Researcher: Which surface of the target, pyridoxamine 5'-phosphate oxidase from Eubacteriales, does this antibody Fv cover?

Target: MDKIIEFLEKNNIGILATSENDKPHGRPHHIHLIKDGKFYFTTANTKKAFAQLKGNPYVEFIVTTSDFVTVRLSGKIEFAKDLAEKQLVIDNAPLVAKGYKTADNPIFEVFYLQHGEAIYSNILSGKPDEVFSF

Starting Fv: VH: EVQLVQSGAEVKKPGASVKVSCKASGYTFTGYAIHWVRQAPGQGLEWIGGINIEYGLAIYRRKFQGRVTMTADTSTSTVYMELSSLRSEDTAVYYCARVDNSVYDYWGQGTLVTVSS VL: DVQVTQSPSSLSASVGDRVTITCRSSQSLTGVKGELLLSWYLHKPGKAPQLLIYEASNRASGVPDRFSGSGSGTDFTLTISSLQPEDFATYYCMQSDETPHTFGQGTKVEIK

The two are predicted to dock like this:
């Protein structure tokens, strides 16, 4: 997992896949912080993605580099419930802070993956995909 | 028996292009990536790029980006490397190699490309 | 790019000598499963390179027992325990942790 965390710290922009009524949806998204075994994301509660996450918390986050190295991070998300956890993300993610200003912004939501599966692949390596539970 | 057989030596003028072939046999061609490595006279080994045969996707070293193209023909089990806008410093022996478990386990015999005015 | 530096660049030795070549990487070469993404190749003029050692310490098929590899993280060693006439060649380490794959500068082993 340490190499996968290092990869996601260097390559934190990818596609977040969600579902709605058995149909997939995807959009560009960011991991803003990796801390204490949690991969942190943000959203506004006014977006379709928020409603989709509330309706089905199972997601997959996919990052592929220009060298075709791919990490797929999947599992069940949880929303941060307390202001301290939202403030943690604000303090460590300048672009999030710029967009929402304060952790108590009424549309600001923080969610994270803490448990799930990570898949590492490199199509030029001649190795099979490598699977990890976390 | 795994074999990679490359096309013969080439002599080119600056500004020309060269296309080197690498014919694979003795294994499932689409199951392994092929990378290209060169050695200029008096120099060490230099990675040029690689191609995933199944997807037809290639990655090139930055210094070659825009001048190199790698392709595969699954009907003939052959990989091609084309290098354009040749310069005298492109004079080298060019090798293709099969990738297994992040190493080059089988190599072609090499193709000498000489670029001279 | 990951830099890989070999030492020495050349050496002179006699048949029967113990030879040690070192390789240092600018970053750890430990893969996601803990595997070591460093390999060693032998290269003779007019011949294709030949794989000797993979994953830092495993001999490739057909490679004699006198060749051994060791190391972890950023520091790696190739040892030839008793040099034979056919071992006079140039040796390269290569990292395959990320693209571009990069080779050391080479170590030329010459007859004394």

Modeller: The heavy chain covers the target's Ile123–Lys127 loop, along with Asp67 and Phe68. The light chain reaches target Lys3 on a helix and Tyr120, Glu130 and Phe132 on strands. Numbering is sequential along each chain. All structures and outcomes here are computed predictions, untested by experiment.

Researcher: Light-chain Val32, in CDR-L1, nestles against target Lys3, Tyr120, Glu130 and Phe132. Does V32F loosen the hold?

Modeller: Yes, the predicted hold is much weaker. No reliable bound arrangement emerges, so I can only infer that the ring is too large for the site. Valine stays.

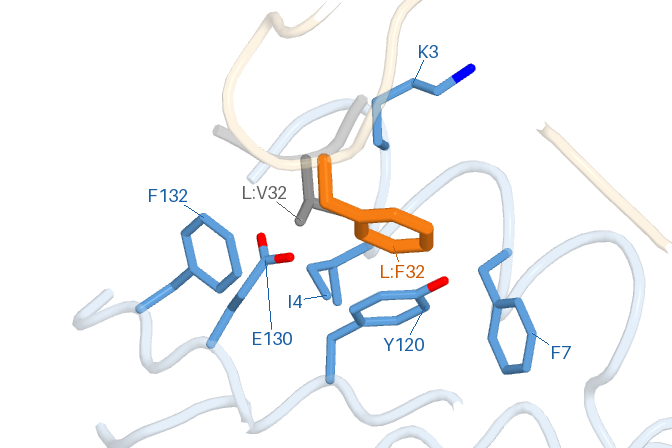
Light-chain V32F is shown near target Lys3, Tyr120 and Phe132, with the old side chain gray, the new one orange and target residues blue. The close-ups each come from a single predicted structure, whose polar contacts are dashed; a bond that most other predictions lack is treated as absent in the text.

Researcher: Light-chain His101, in CDR-L3, has no consistent target contact. Does H101W impair binding?

Modeller: No, it improves predicted binding and becomes the current lead. Tryptophan reaches target Ser125, perhaps filling a gap. In the heavy chain, Trp47 gains contact with target Leu124 and Ser102 adds a hydrogen bond to the Ser125 backbone, while Ala33 and Asn101 lose their packing against the loop.

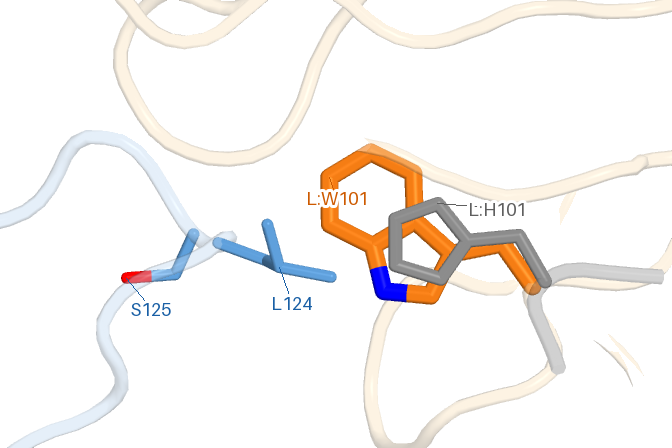
Light-chain H101W is shown with target Leu124 and Ser125.

Researcher: Heavy-chain Ser102, in CDR-H3, now hydrogen-bonds to target Ser125 through both backbone and side chain. Estimate whether S102G improves, impairs or maintains binding.

Modeller: It likely maintains binding, and the lead keeps serine. Glycine preserves the backbone bond, suggesting the hydroxyl is dispensable.

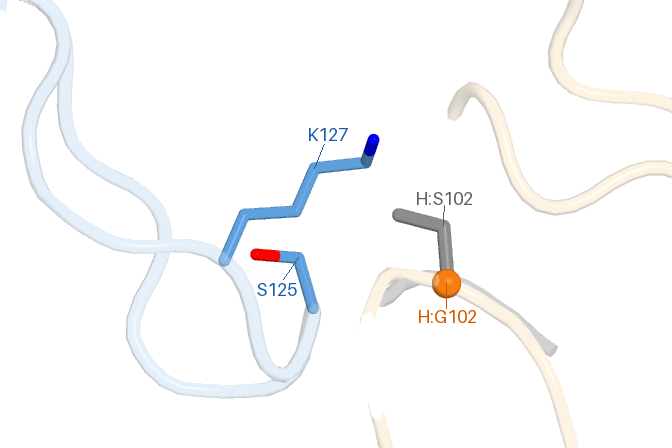
Heavy-chain S102G is shown with target Ser125 and Lys127.

Researcher: Would replacing that same serine through S102I raise or lower binding relative to the current lead?

Modeller: Lower it sharply, the prediction says, so it is dropped. Isoleucine keeps the backbone bond and touches target Ser125 and Lys127. Those contacts don't explain the loss, though a branched side chain may fit awkwardly where small ones sit easily.

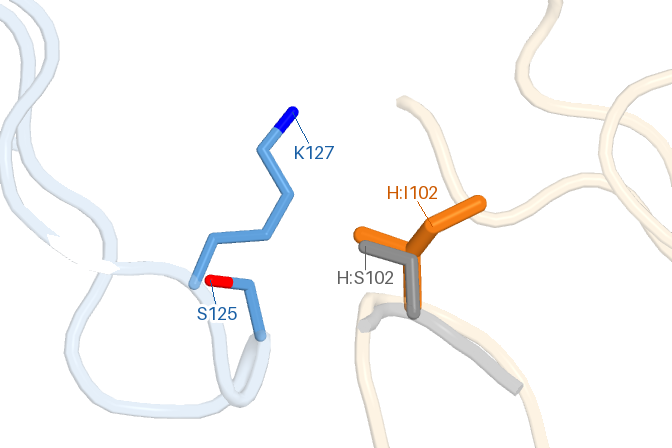
Heavy-chain S102I is shown with target Ser125 and Lys127.

Researcher: Heavy-chain Asn101, also in CDR-H3, shares a backbone hydrogen bond with target Gly126. Does N101W weaken or strengthen the association?

Modeller: It greatly weakens the modelled association, so asparagine remains. The Fv can no longer be placed with confidence, possibly because the bulky ring disturbs its fit against the loop.

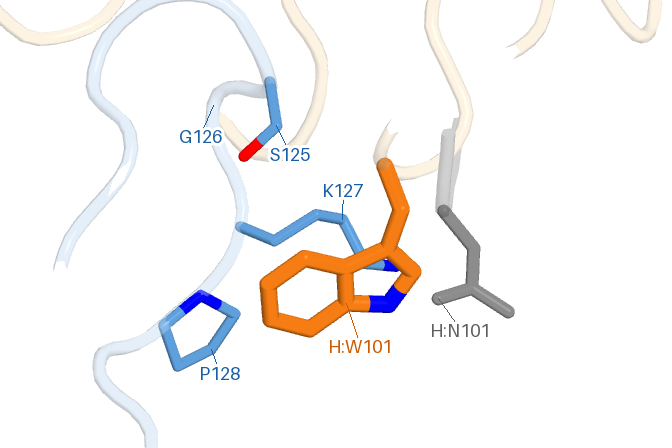
Heavy-chain N101W is shown beside target Ser125 through Pro128.

Researcher: Light-chain Thr99, in CDR-L3, hydrogen-bonds to target Asp67. Would T99N improve on the current lead?

Modeller: Yes, it is a predicted improvement and is carried forward. Asparagine keeps that bond and also touches target Leu124, so its longer reach may help. Meanwhile, heavy-chain Asn101 trades its Gly126 bond for contact with target Lys127, and heavy-chain Ser102 loses its side-chain bond.

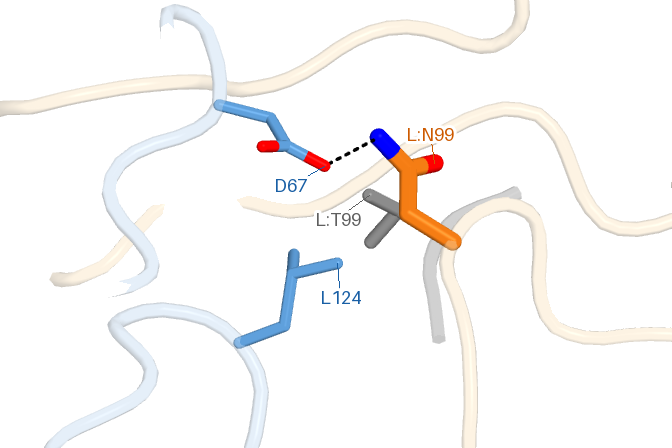
Light-chain T99N is shown with target Asp67 and Leu124.

Researcher: Light-chain Thr30, in CDR-L1, bonds to target Lys3 through its backbone. Does T30Y reduce the hold?

Modeller: No, the computed hold is about the same, and threonine stays. The bond persists, presumably because it needs no particular side chain.

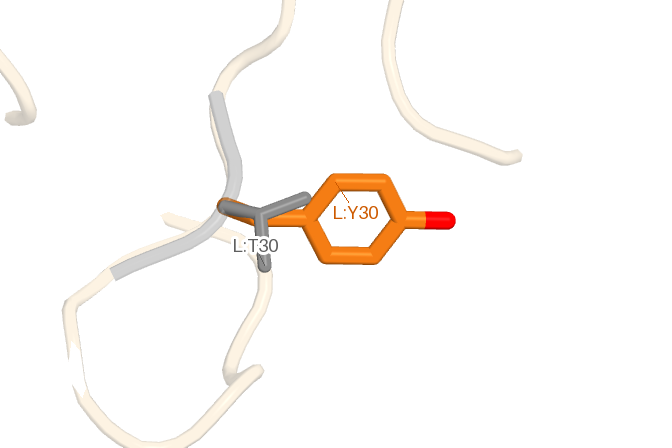
Light-chain T30Y is shown with no target residue close enough to draw.

Researcher: This round pairs heavy-chain V99Q with light-chain N99H. The CDR-H3 valine only grazes target Leu124, Ser125 and Gly126, while the asparagine contacts Asp67 and Leu124. Does the pair impair binding?

Modeller: Yes, predicted binding is severely impaired, and neither is kept. There is no dependable complex to inspect. Either larger side chain might crowd the loop, but the two effects cannot be separated.

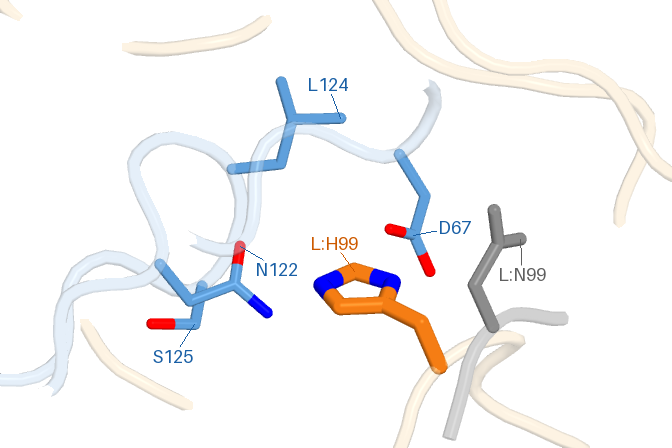
Light-chain N99H is shown with target Asp67, Asn122, Leu124 and Ser125.

Researcher: Heavy-chain Tyr55, in CDR-H2, rests against target Ile123. What is your estimate for Y55L?

Modeller: It likely maintains binding, leaving the lead unchanged. Leucine still covers Ile123, although heavy-chain Asn52 loses its hydrogen bond to that residue's backbone. A nonpolar contact seems sufficient, with or without a ring.

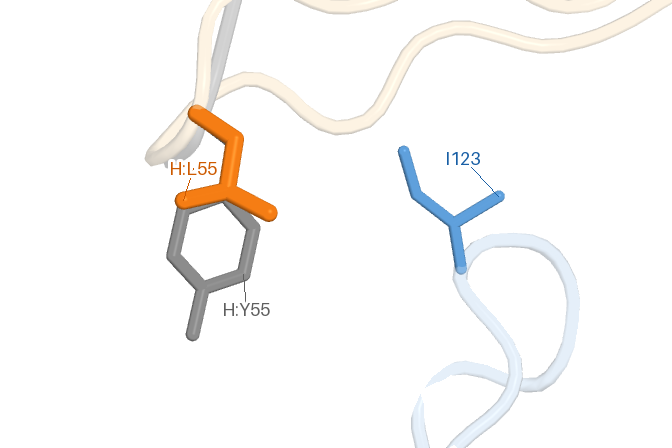
Heavy-chain Y55L is shown with target Ile123.

Researcher: In the current lead, heavy-chain Asn101 lies against target Lys127. Would N101W raise or lower binding in this setting?

Modeller: It is expected to lower binding greatly and is again set aside. Tryptophan touches target Lys127, Pro128 and Glu130, and the salt bridge to Lys127 passes from light-chain Glu35 to heavy-chain Asp100. Heavy-chain Ser102 loses its backbone bond to target Ser125, suggesting that the bulk pushes CDR-H3 out of alignment.

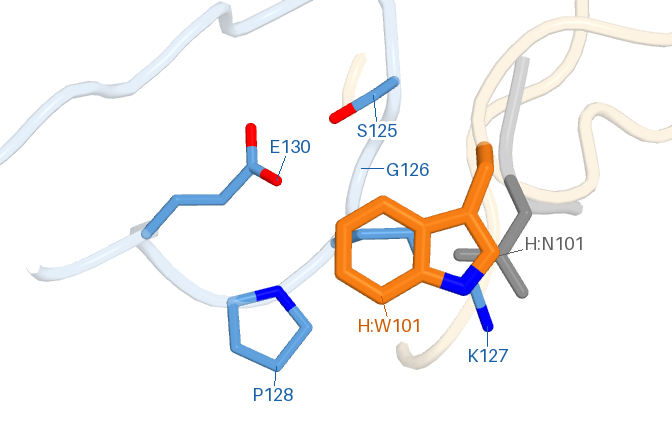
Heavy-chain N101W is shown with target Ser125 through Pro128 and Glu130.

Researcher: Light-chain Trp101 now touches target Leu124 and Ser125. Does W101P weaken or strengthen the association?

Modeller: It weakens the predicted association severely, so tryptophan stays. Proline makes no lasting target contact, and other light-chain contacts shift, with Thr30 losing its bond to target Lys3. Removing the large ring probably leaves a gap, and proline may also reshape CDR-L3.

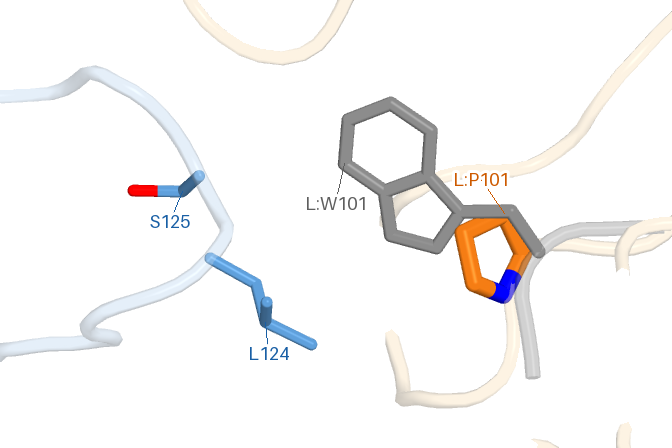
Light-chain W101P is shown with target Leu124 and Ser125.

Researcher: Light-chain Val32 still sits among target Lys3, Tyr120, Glu130 and Phe132. Would V32L improve the lead?

Modeller: No, it is a large predicted setback and is not adopted. Leucine gains target Ile4 but loses Glu130, while heavy-chain Trp47 and light-chain Asn99 and Trp101 all lose contact with target Leu124. Together with the phenylalanine result, this suggests little room beyond valine.

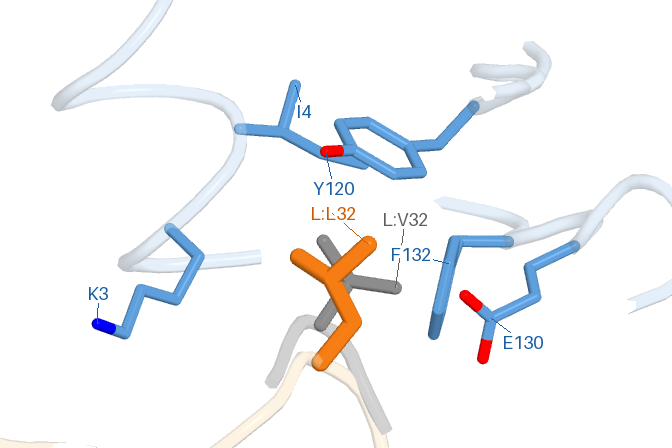
Light-chain V32L is shown with target Lys3, Ile4, Tyr120, Glu130 and Phe132.

Researcher: This round combines heavy-chain A33P and Y55L. Ala33, in CDR-H1, has no stable target contact, and Tyr55 touches target Ile123. Do these substitutions reduce the hold?

Modeller: No, the modelled hold becomes firmer, and both enter the current lead. Proline meets target Leu124 and Gly126, while leucine keeps Ile123. Heavy-chain Val99 packs against target Ser125 and heavy-chain Asn101 regains its Gly126 bond, though light-chain Asn99 and Trp101 release Leu124. Since Y55L alone made little difference, proline probably supplies the gain by filling space or stiffening its loop.

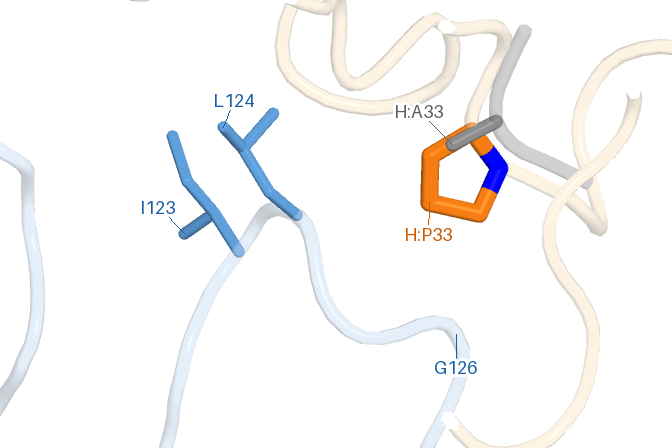
Heavy-chain A33P is shown with target Ile123, Leu124 and Gly126.

Researcher: Light-chain Asp97, in CDR-L3, forms a salt bridge with target Lys3. Does D97L impair binding?

Modeller: No, predicted binding is essentially intact, and the lead keeps aspartate. Leucine has no persistent target contact. The bridge may be worth little because water competes for both charges.

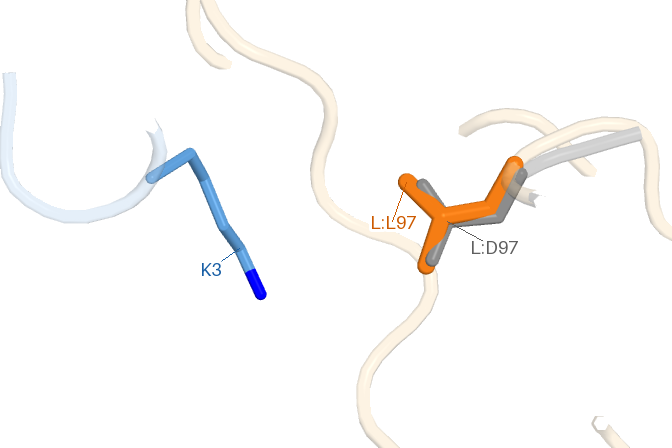
Light-chain D97L is shown with target Lys3.

Researcher: Which design is best overall?

Modeller: The one carrying heavy-chain A33P and Y55L with light-chain T99N and H101W. It is predicted to bind far better than the start, with a confidently modelled interface.

Its sequence is: VH: EVQLVQSGAEVKKPGASVKVSCKASGYTFTGYPIHWVRQAPGQGLEWIGGINIELGLAIYRRKFQGRVTMTADTSTSTVYMELSSLRSEDTAVYYCARVDNSVYDYWGQGTLVTVSS VL: DVQVTQSPSSLSASVGDRVTITCRSSQSLTGVKGELLLSWYLHKPGKAPQLLIYEASNRASGVPDRFSGSGSGTDFTLTISSLQPEDFATYYCMQSDENPWTFGQGTKVEIK

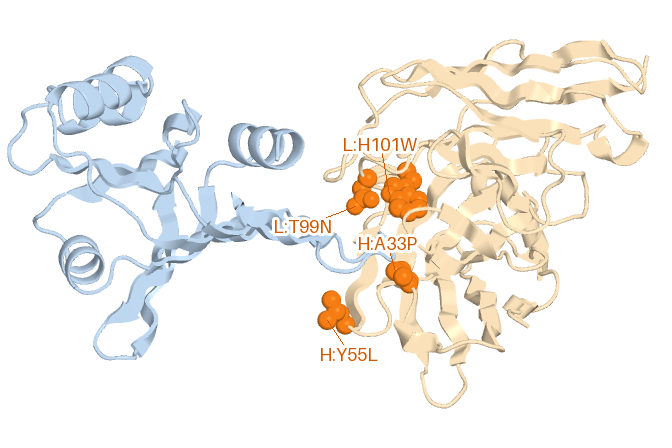
The final complex is shown with the target pale blue, the binder pale orange and side chains that differ from the start as orange spheres.

Researcher: What does this target want from a binder?

Modeller: The predictions favor a close fit around its Ile123–Lys127 loop. Heavy-chain His35, Asn52, Asn101 and Ser102 hydrogen-bond to the loop's backbone, while nonpolar heavy-chain Pro33, Trp47, Leu55, Leu57 and Ile59 cover target Ile123, Leu124 and Phe68.

On the light chain, they favor a large aromatic at 101 against target Ser125, asparagine at 99 for target Asp67, and compact valine at 32 beside target Tyr120 and Phe132. Light-chain 30 and 97 and heavy-chain 55 appear more tolerant.

They disfavor enlarging light-chain 32, adding bulk at heavy-chain 101 or 102, placing proline at light-chain 101, and pairing heavy-chain V99Q with light-chain N99H. Extra contacts seem to help only where there is room for them.